Scientist: The target is a response regulator transcription factor from Oscillibacter, possibly just one domain of it: MLLRQLISSMSLELRQVTRSHIRQKTESIHLTARQRTILLRIAGGMTDRQIAADLHITQETVQYHKKNLYRQLDAENAVRAVVKALQLGLLSLEDLPV

The starting nanobody, numbered sequentially along the chain, is: QVQLQESGGGTVQPGGSLKLSCSAAPEYADDLLTMGWFRQAPGQEREFVAGIAFVKDKTYYADSVKGRFTISRDNAMNAVYLQMNSVKAEDTAVYYCAASERDSASWLREDLDYWGQGTQVTVSS

The predicted pose of the binder on its target:
Amino acid sequence: MLLRQLISSMSLELRQVTRSHIRQKTESIHLTARQRTILLRIAGGMTDRQIAADLHITQETVQYHKKNLYRQLDAENAVRAVVKALQLGLLSLEDLPV
Amino acid sequence: QVQLQESGGGTVQPGGSLKLSCSAAPEYADDLLTMGWFRQAPGQEREFVAGIAFVKDKTYYADSVKGRFTISRDNAMNAVYLQMNSVKAEDTAVYYCAASERDSASWLREDLDYWGQGTQVTVSS
């Protein structure tokens, strides 16, 4: 049995329920405008000092926002936060710095 | 537009207790760095009561309420509370929740960006 045939035999209902569950979870997780801005800077490789200077806030305030951002995404670090945001559709690959 | 929502106001006897709550809508809640309470009695200017600065986790109180009121925060509920104990007649006022996206401990009215619509607290026999 081809793997494609097995996937195709999954009921349309099951695939739609799975898609709806993912969409529902994504809609319950929300990044503020400031959190999204900081996450994009992190994905671009900026340090807390660079982010603080760019946004005209203290490094302690950047760290505060990162703590809330990582908690919101259930992420242990910057790499995990970016990956989880991509998986949840909160960021797209087109938004990331190359 | 997202607003602060107060609840818990009402009538209380002198010496009694009341708990006020305030929450911010989700799209702004995590960006707030300070939240607190102001009050305004008829014919008076709005005055600071209590506040929290979130980055350093510091609380602030007006002299008139120290030892009687406690401000606290619940990150899980995105809410700030004012526990009012040993209330007095002079505590009768409209209580306003206020917040800012700036990390400031000045507690000046003009330094707060967002305001609730107010909840009435009446201390009467």

Colleague: All structures and outcomes here come from computed predictions, so real binding may differ.

Scientist: Characterise the binding outcome of D30L+R109E.

Colleague: Greatly impaired binding is predicted, so the starting design remains the reference, our best so far. The binder's Asp30, in CDR1, hydrogen-bonds to the target's Gln35, which a leucine side chain cannot do. Its Arg109, in CDR3, has no stable target contact, but glutamate reverses the charge there. The variant has no reliable placement on the target, and either edit could be responsible.

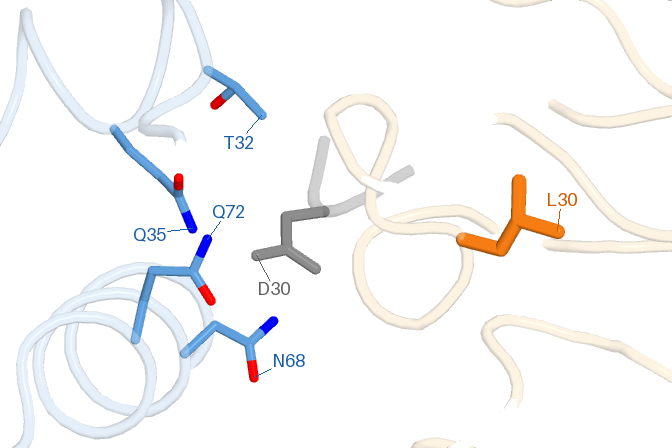
D30L is overlaid on the earlier pose near Thr32, Gln35, Asn68 and Gln72, with the old side chain gray, the new one orange and target residues blue. These views use one predicted model apiece and draw its polar contacts as dashes; a bond that most other predictions lack is treated as absent in the text.

Scientist: Is D31I harmful or helpful?

Colleague: Very harmful, the prediction suggests. The binder's Asp31, in CDR1, hydrogen-bonds to the target's Thr32 and rests against both Thr32 and Arg34. With isoleucine, no dependable complex emerges. A branched hydrocarbon probably suits this polar spot poorly, offering neither a hydrogen bond nor a negative charge beside the arginine.

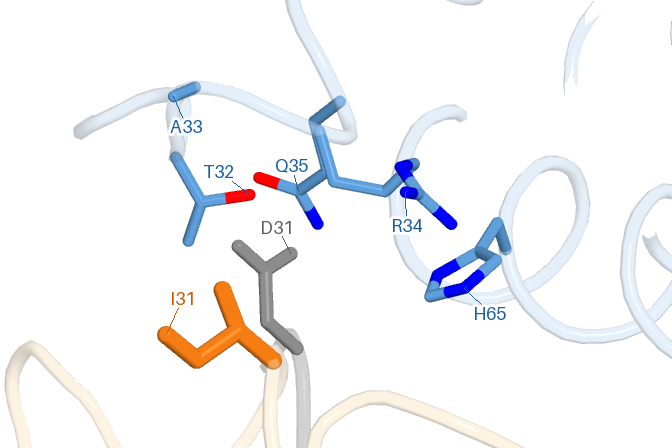
D31I is shown with target residues Thr32, Ala33, Arg34, Gln35 and His65.

Scientist: Could you tell me whether T34I+K58R is likely to hurt the interaction?

Colleague: No, it should help, and this variant becomes the reference. Neither binder position, 34 in CDR1 or 58 in CDR2, keeps in touch with the target before or after. Elsewhere, the binder's Asp30 gains packing against the target's Asn68, and its Val55 against the target's Thr61. The loops may settle differently, though neither edit can be credited alone.

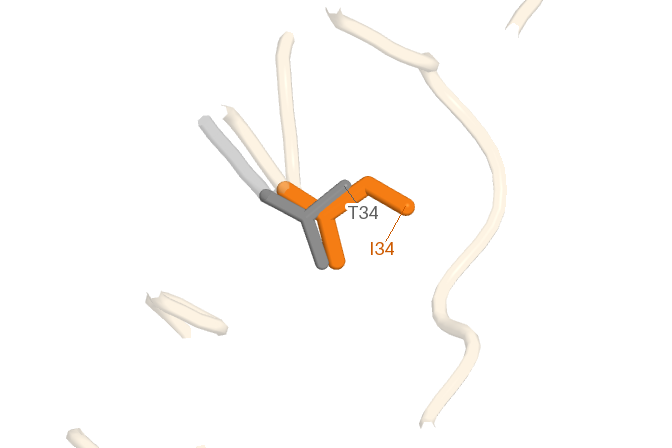
T34I is shown, with no target residue close enough to draw.

Scientist: Could K56G cost the binder some of its grip?

Colleague: Yes, the modelled grip loosens, so we keep lysine. The binder's Lys56, in CDR2, lies against the target's Glu60, whereas glycine makes no lasting contact. The binder's Asp30 also loses its packing on the target's Asn68. A long, positive side chain seems a natural partner for that glutamate.

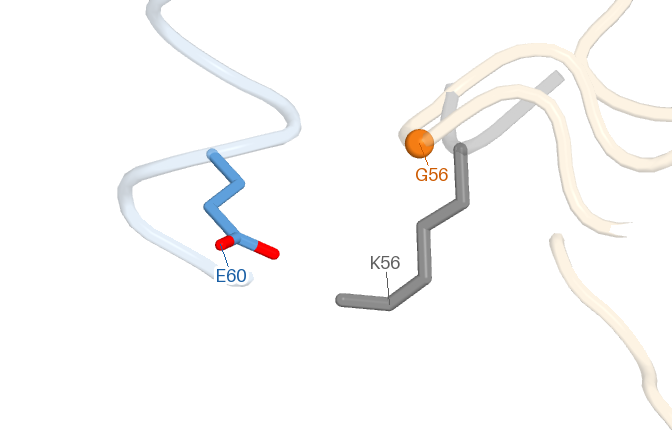
K56G is shown with the target's Glu60.

Scientist: What is the expected outcome of P26A+D31E+L32H relative to the reference?

Colleague: Binding is likely much impaired, and the way the variant sits becomes uncertain. All these edits fall in CDR1, where Pro26 only grazes the target's Thr32 and Leu32 only grazes the target's Tyr64. Glutamate keeps Asp31's charge but may reach too far to preserve its hydrogen bond to Thr32. Replacing proline and leucine could also reshape the loop, so the cause stays open.

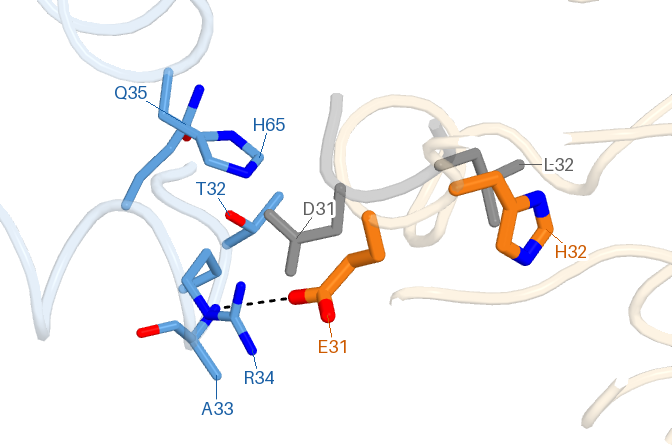
D31E and L32H are shown with target residues Thr32, Ala33, Arg34, Gln35 and His65.

Scientist: Assess whether D30L by itself damages binding.

Colleague: It doesn't; predicted binding improves, and this is the new reference. The binder's Asp30 hydrogen-bonds to the target's Gln35 and leans on Asn68, while Leu30 packs against the target's Gln35 and Gln72. Leucine can cover the carbon portions of glutamine side chains, which apparently outweighs the lost bond. This casts suspicion on R109E in the first variant, although T34I+K58R was absent then and may matter too.

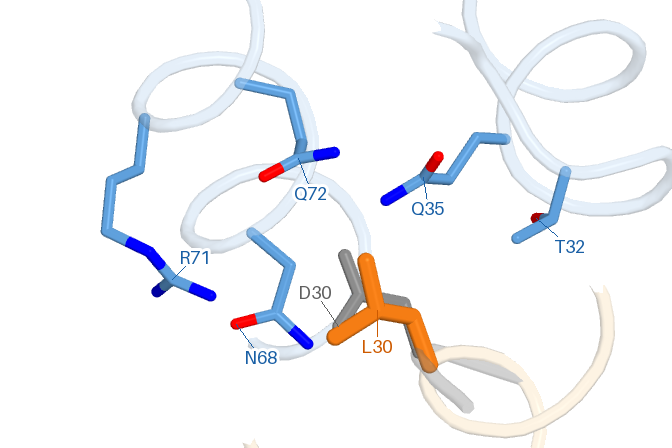
D30L is shown with target residues Thr32, Gln35, Asn68, Arg71 and Gln72.

Scientist: How would you characterise the outcome of E101D+W107F+L112F?

Colleague: Improved binding is predicted, and all of these edits carry forward into the reference. They sit in CDR3, shortening an acid, shrinking an aromatic ring system and enlarging a hydrophobic side chain. None of these positions touches the target consistently, before or after, so their contacts don't explain the gain.

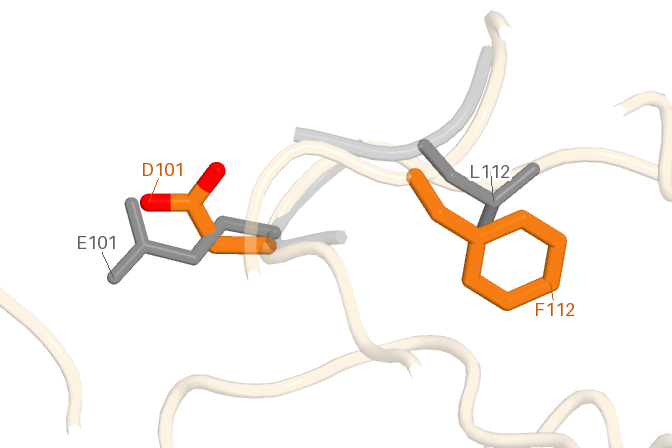
E101D and L112F are shown, with no target residue near enough to draw.

Scientist: Is Y28A+L30Y+L33F harmful or helpful?

Colleague: Very harmful, apparently, and no convincing complex is predicted. In the reference's CDR1, Leu30 now rests on the target's Gln72, Leu33 fits against the target's Thr61 and Tyr64, and Tyr28 has no steady partner. Aromatic rings may be too bulky where the leucines sit, or losing Tyr28 may unsettle the loop. This variant can't separate those possibilities.

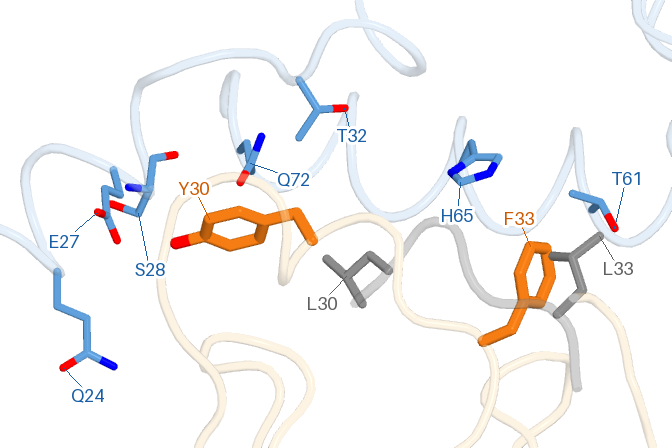
L30Y and L33F are shown with target residues including Thr32, Thr61, His65 and Gln72.

Scientist: Would D31Q+F54M be likely to hurt the interaction?

Colleague: Yes, it likely hurts badly, leaving the binder without a trustworthy position. In the current reference, Asp31 hydrogen-bonds to the backbone of the target's Arg34 as well as to Thr32. Glutamine is longer and neutral, so it may miss that arrangement. In CDR2, methionine removes the ring that Phe54 sets against the target's Tyr64. Either loss could matter.

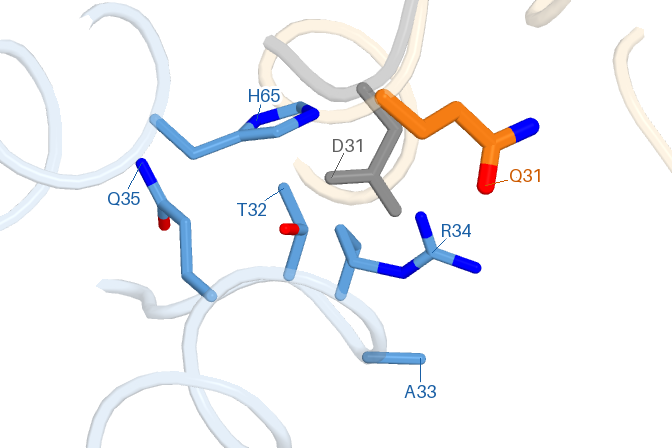
D31Q is overlaid on the earlier pose among target residues Thr32, Ala33, Arg34, Gln35 and His65.

Scientist: Could K56N weaken the binder's grip?

Colleague: Yes, the predicted grip loosens sharply. The reference's Lys56 both packs against the target's Glu60 and forms a salt bridge with it, while the shorter, neutral asparagine only brushes it. The binder's Asp31 also loses its bond to the backbone of the target's Arg34. Together with the glycine result, this suggests that position 56 needs reach and positive charge.

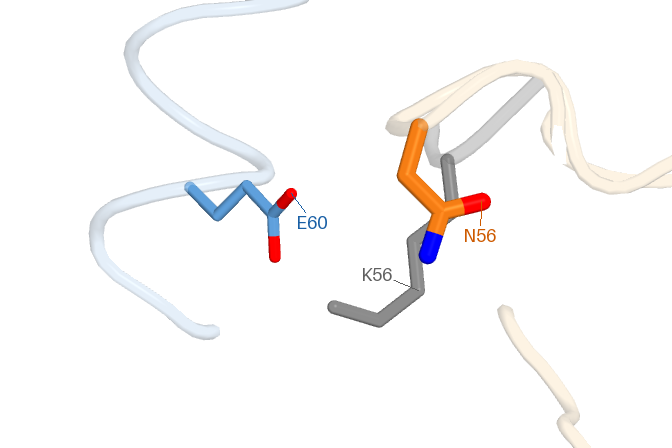
K56N is shown with the target's Glu60.

Scientist: Report the expected outcome of Y28H+L30G.

Colleague: Likely far weaker binding than the reference. The binder's Leu30 packs against the target's Gln72, but Gly30 merely skims the target's Thr32, Gln35, His65 and Asn68. His28 brushes Thr32, where Tyr28 had no stable contact. The binder's Glu27 gains a backbone hydrogen bond with the target's His30, yet Asp31 loses its bond to Arg34's backbone. CDR1 seems to trade firm contacts for glancing ones, through either edit or both.

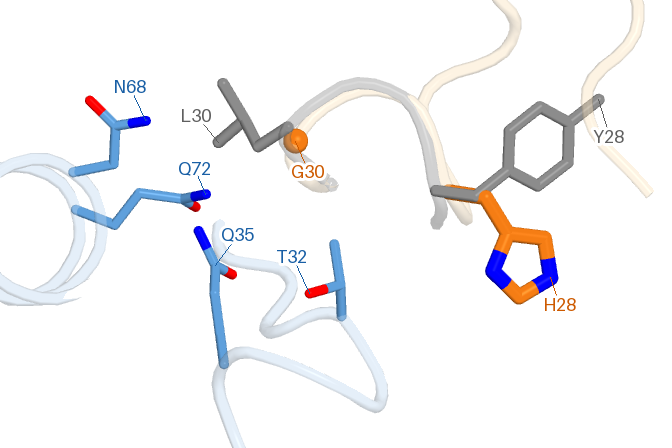
L30G and Y28H are shown with target residues Thr32, Gln35, Asn68 and Gln72.

Scientist: Does L32R+L33E+V55K damage binding?

Colleague: It does; predicted binding suffers severely, and no clear docking emerges. The binder's Leu33 and Val55 both nestle against the target's Thr61 and Tyr64, with Val55 also reaching Glu60 and Leu32 lightly touching Tyr64. All become charged. Lysine might look attractive near Glu60, but burying charges against a tyrosine ring and a threonine is probably costly. No single edit can be blamed.

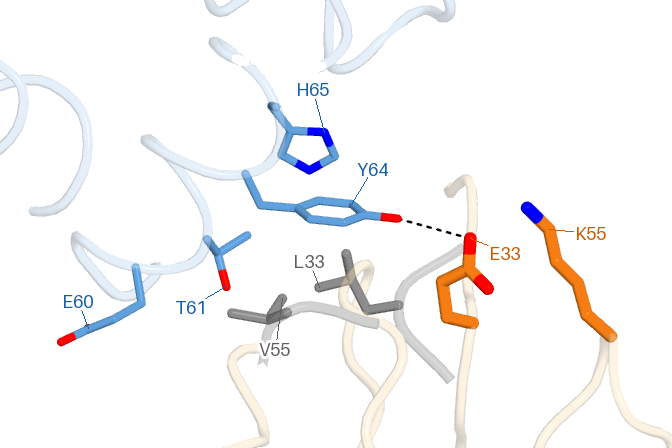
L33E and V55K are shown with target residues Glu60, Thr61, Tyr64 and His65.

Scientist: Characterise the binding outcome of L32R+V55T+D103Y.

Colleague: Strongly impaired binding is expected, with no credible pose. Threonine keeps the shape of the binder's Val55 but brings a hydroxyl into its packing against the target's Glu60, Thr61 and Tyr64. In CDR3, Asp103 just grazes the target's Thr61, and tyrosine adds considerable bulk. L32R is shared with the previous variant, which makes it a suspect without isolating it.

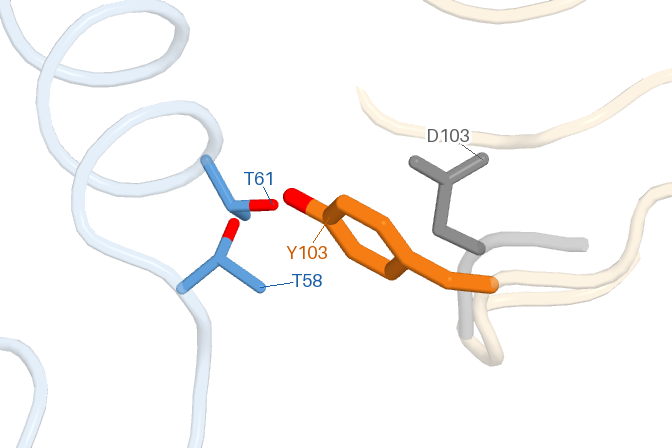
D103Y is overlaid on the earlier pose beside the target's Thr58 and Thr61.

Scientist: Is L32G helpful or harmful?

Colleague: Very harmful, according to the prediction, which no longer places the binder with confidence. Its Leu32 hardly touches the target's Tyr64, so direct contact explains little. The leucine may instead brace CDR1, holding its neighbours Asp31 and Leu33 in position. That would also fit the setbacks in variants with histidine or arginine here.

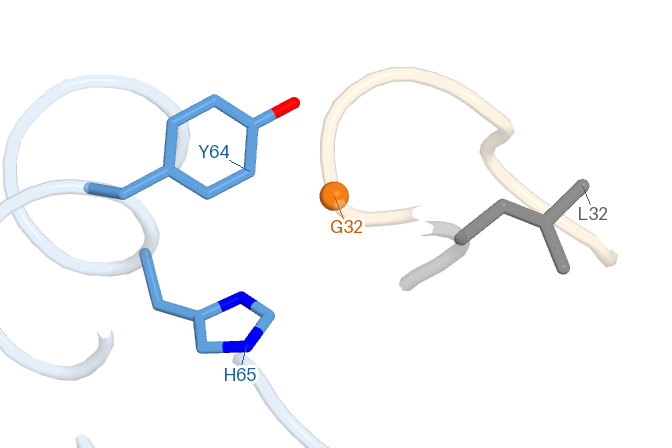
L32G is overlaid on the earlier pose near the target's Tyr64 and His65.

Scientist: Could you say whether D31Y is likely to hurt the interaction?

Colleague: Yes, it likely hurts a great deal, and the modelled complex becomes unreliable. Tyrosine can hydrogen-bond, but its hydroxyl sits beyond a large ring, probably too far out to replace Asp31's bonds to the target's Thr32 and Arg34 backbone. Alongside the variants with isoleucine, glutamate and glutamine, this points to a site suited to a short acid.

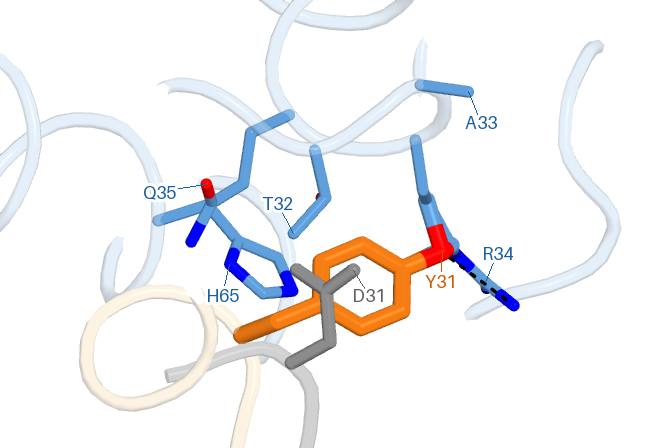
D31Y is shown with target residues Thr32, Ala33, Arg34, Gln35 and His65.

Scientist: Could L32P+K56V cost the binder some grip?

Colleague: Yes, the computed grip loosens greatly, with no dependable arrangement on the target. Valine cannot reproduce Lys56's salt bridge to the target's Glu60. Proline replaces Leu32, with its faint touch on the target's Tyr64, and restricts the CDR1 backbone. Both positions are sensitive to single edits, so both may contribute.

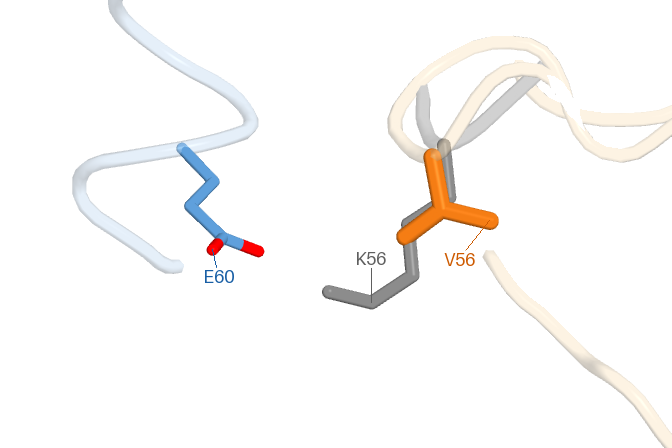
K56V is shown with the target's Glu60.

Scientist: Which design comes out best overall?

Colleague: The one carrying D30L+T34I+K58R+E101D+W107F+L112F. Its predicted binding is far better than the starting design's, with moderate confidence in the interface. Its sequence is: QVQLQESGGGTVQPGGSLKLSCSAAPEYALDLLIMGWFRQAPGQEREFVAGIAFVKDRTYYADSVKGRFTISRDNAMNAVYLQMNSVKAEDTAVYYCAASDRDSASFLREDFDYWGQGTQVTVSS

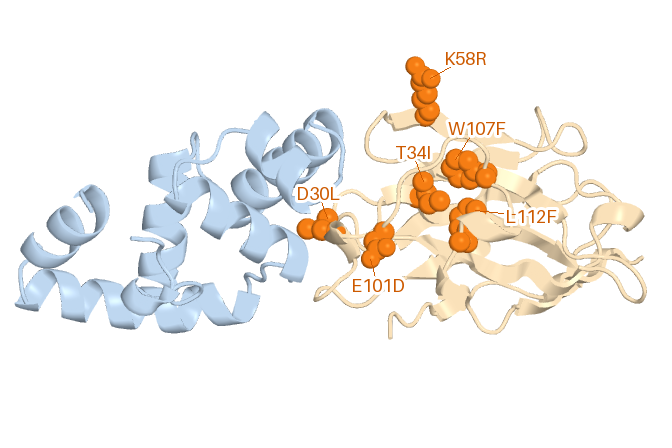
The whole final complex shows the target in pale blue and the binder in pale orange, with side chains that differ from the start as orange spheres.

Scientist: What does this target want from a binder?

Colleague: The predictions favor a mostly helical site engaged through CDR1 and CDR2. They favor a short acid, the binder's Asp31, hydrogen-bonding to the target's Thr32 and Arg34 backbone, and a long positive side chain, Lys56, pairing with the target's Glu60. Between these, the binder's hydrophobic Leu33, Phe54 and Val55 gather around the target's Tyr64, though their edits always come combined with others. Leucine is preferred to aspartate at binder position 30, against the target's Gln72, and Leu32 seems to support the loop.

The framework contributes too: the binder's Arg73 hydrogen-bonds to the target's Tyr64, and its Asn75 makes a backbone hydrogen bond with the target's Arg71. Neither is tested by an edit.

The predictions argue against replacing Asp31 or Leu32 and against short, neutral residues at 56. More tentatively, they disfavor glycine or tyrosine at 30, and extra bulk or charge at 33 and 55. Conservative edits away from the contact surface may still bring gains.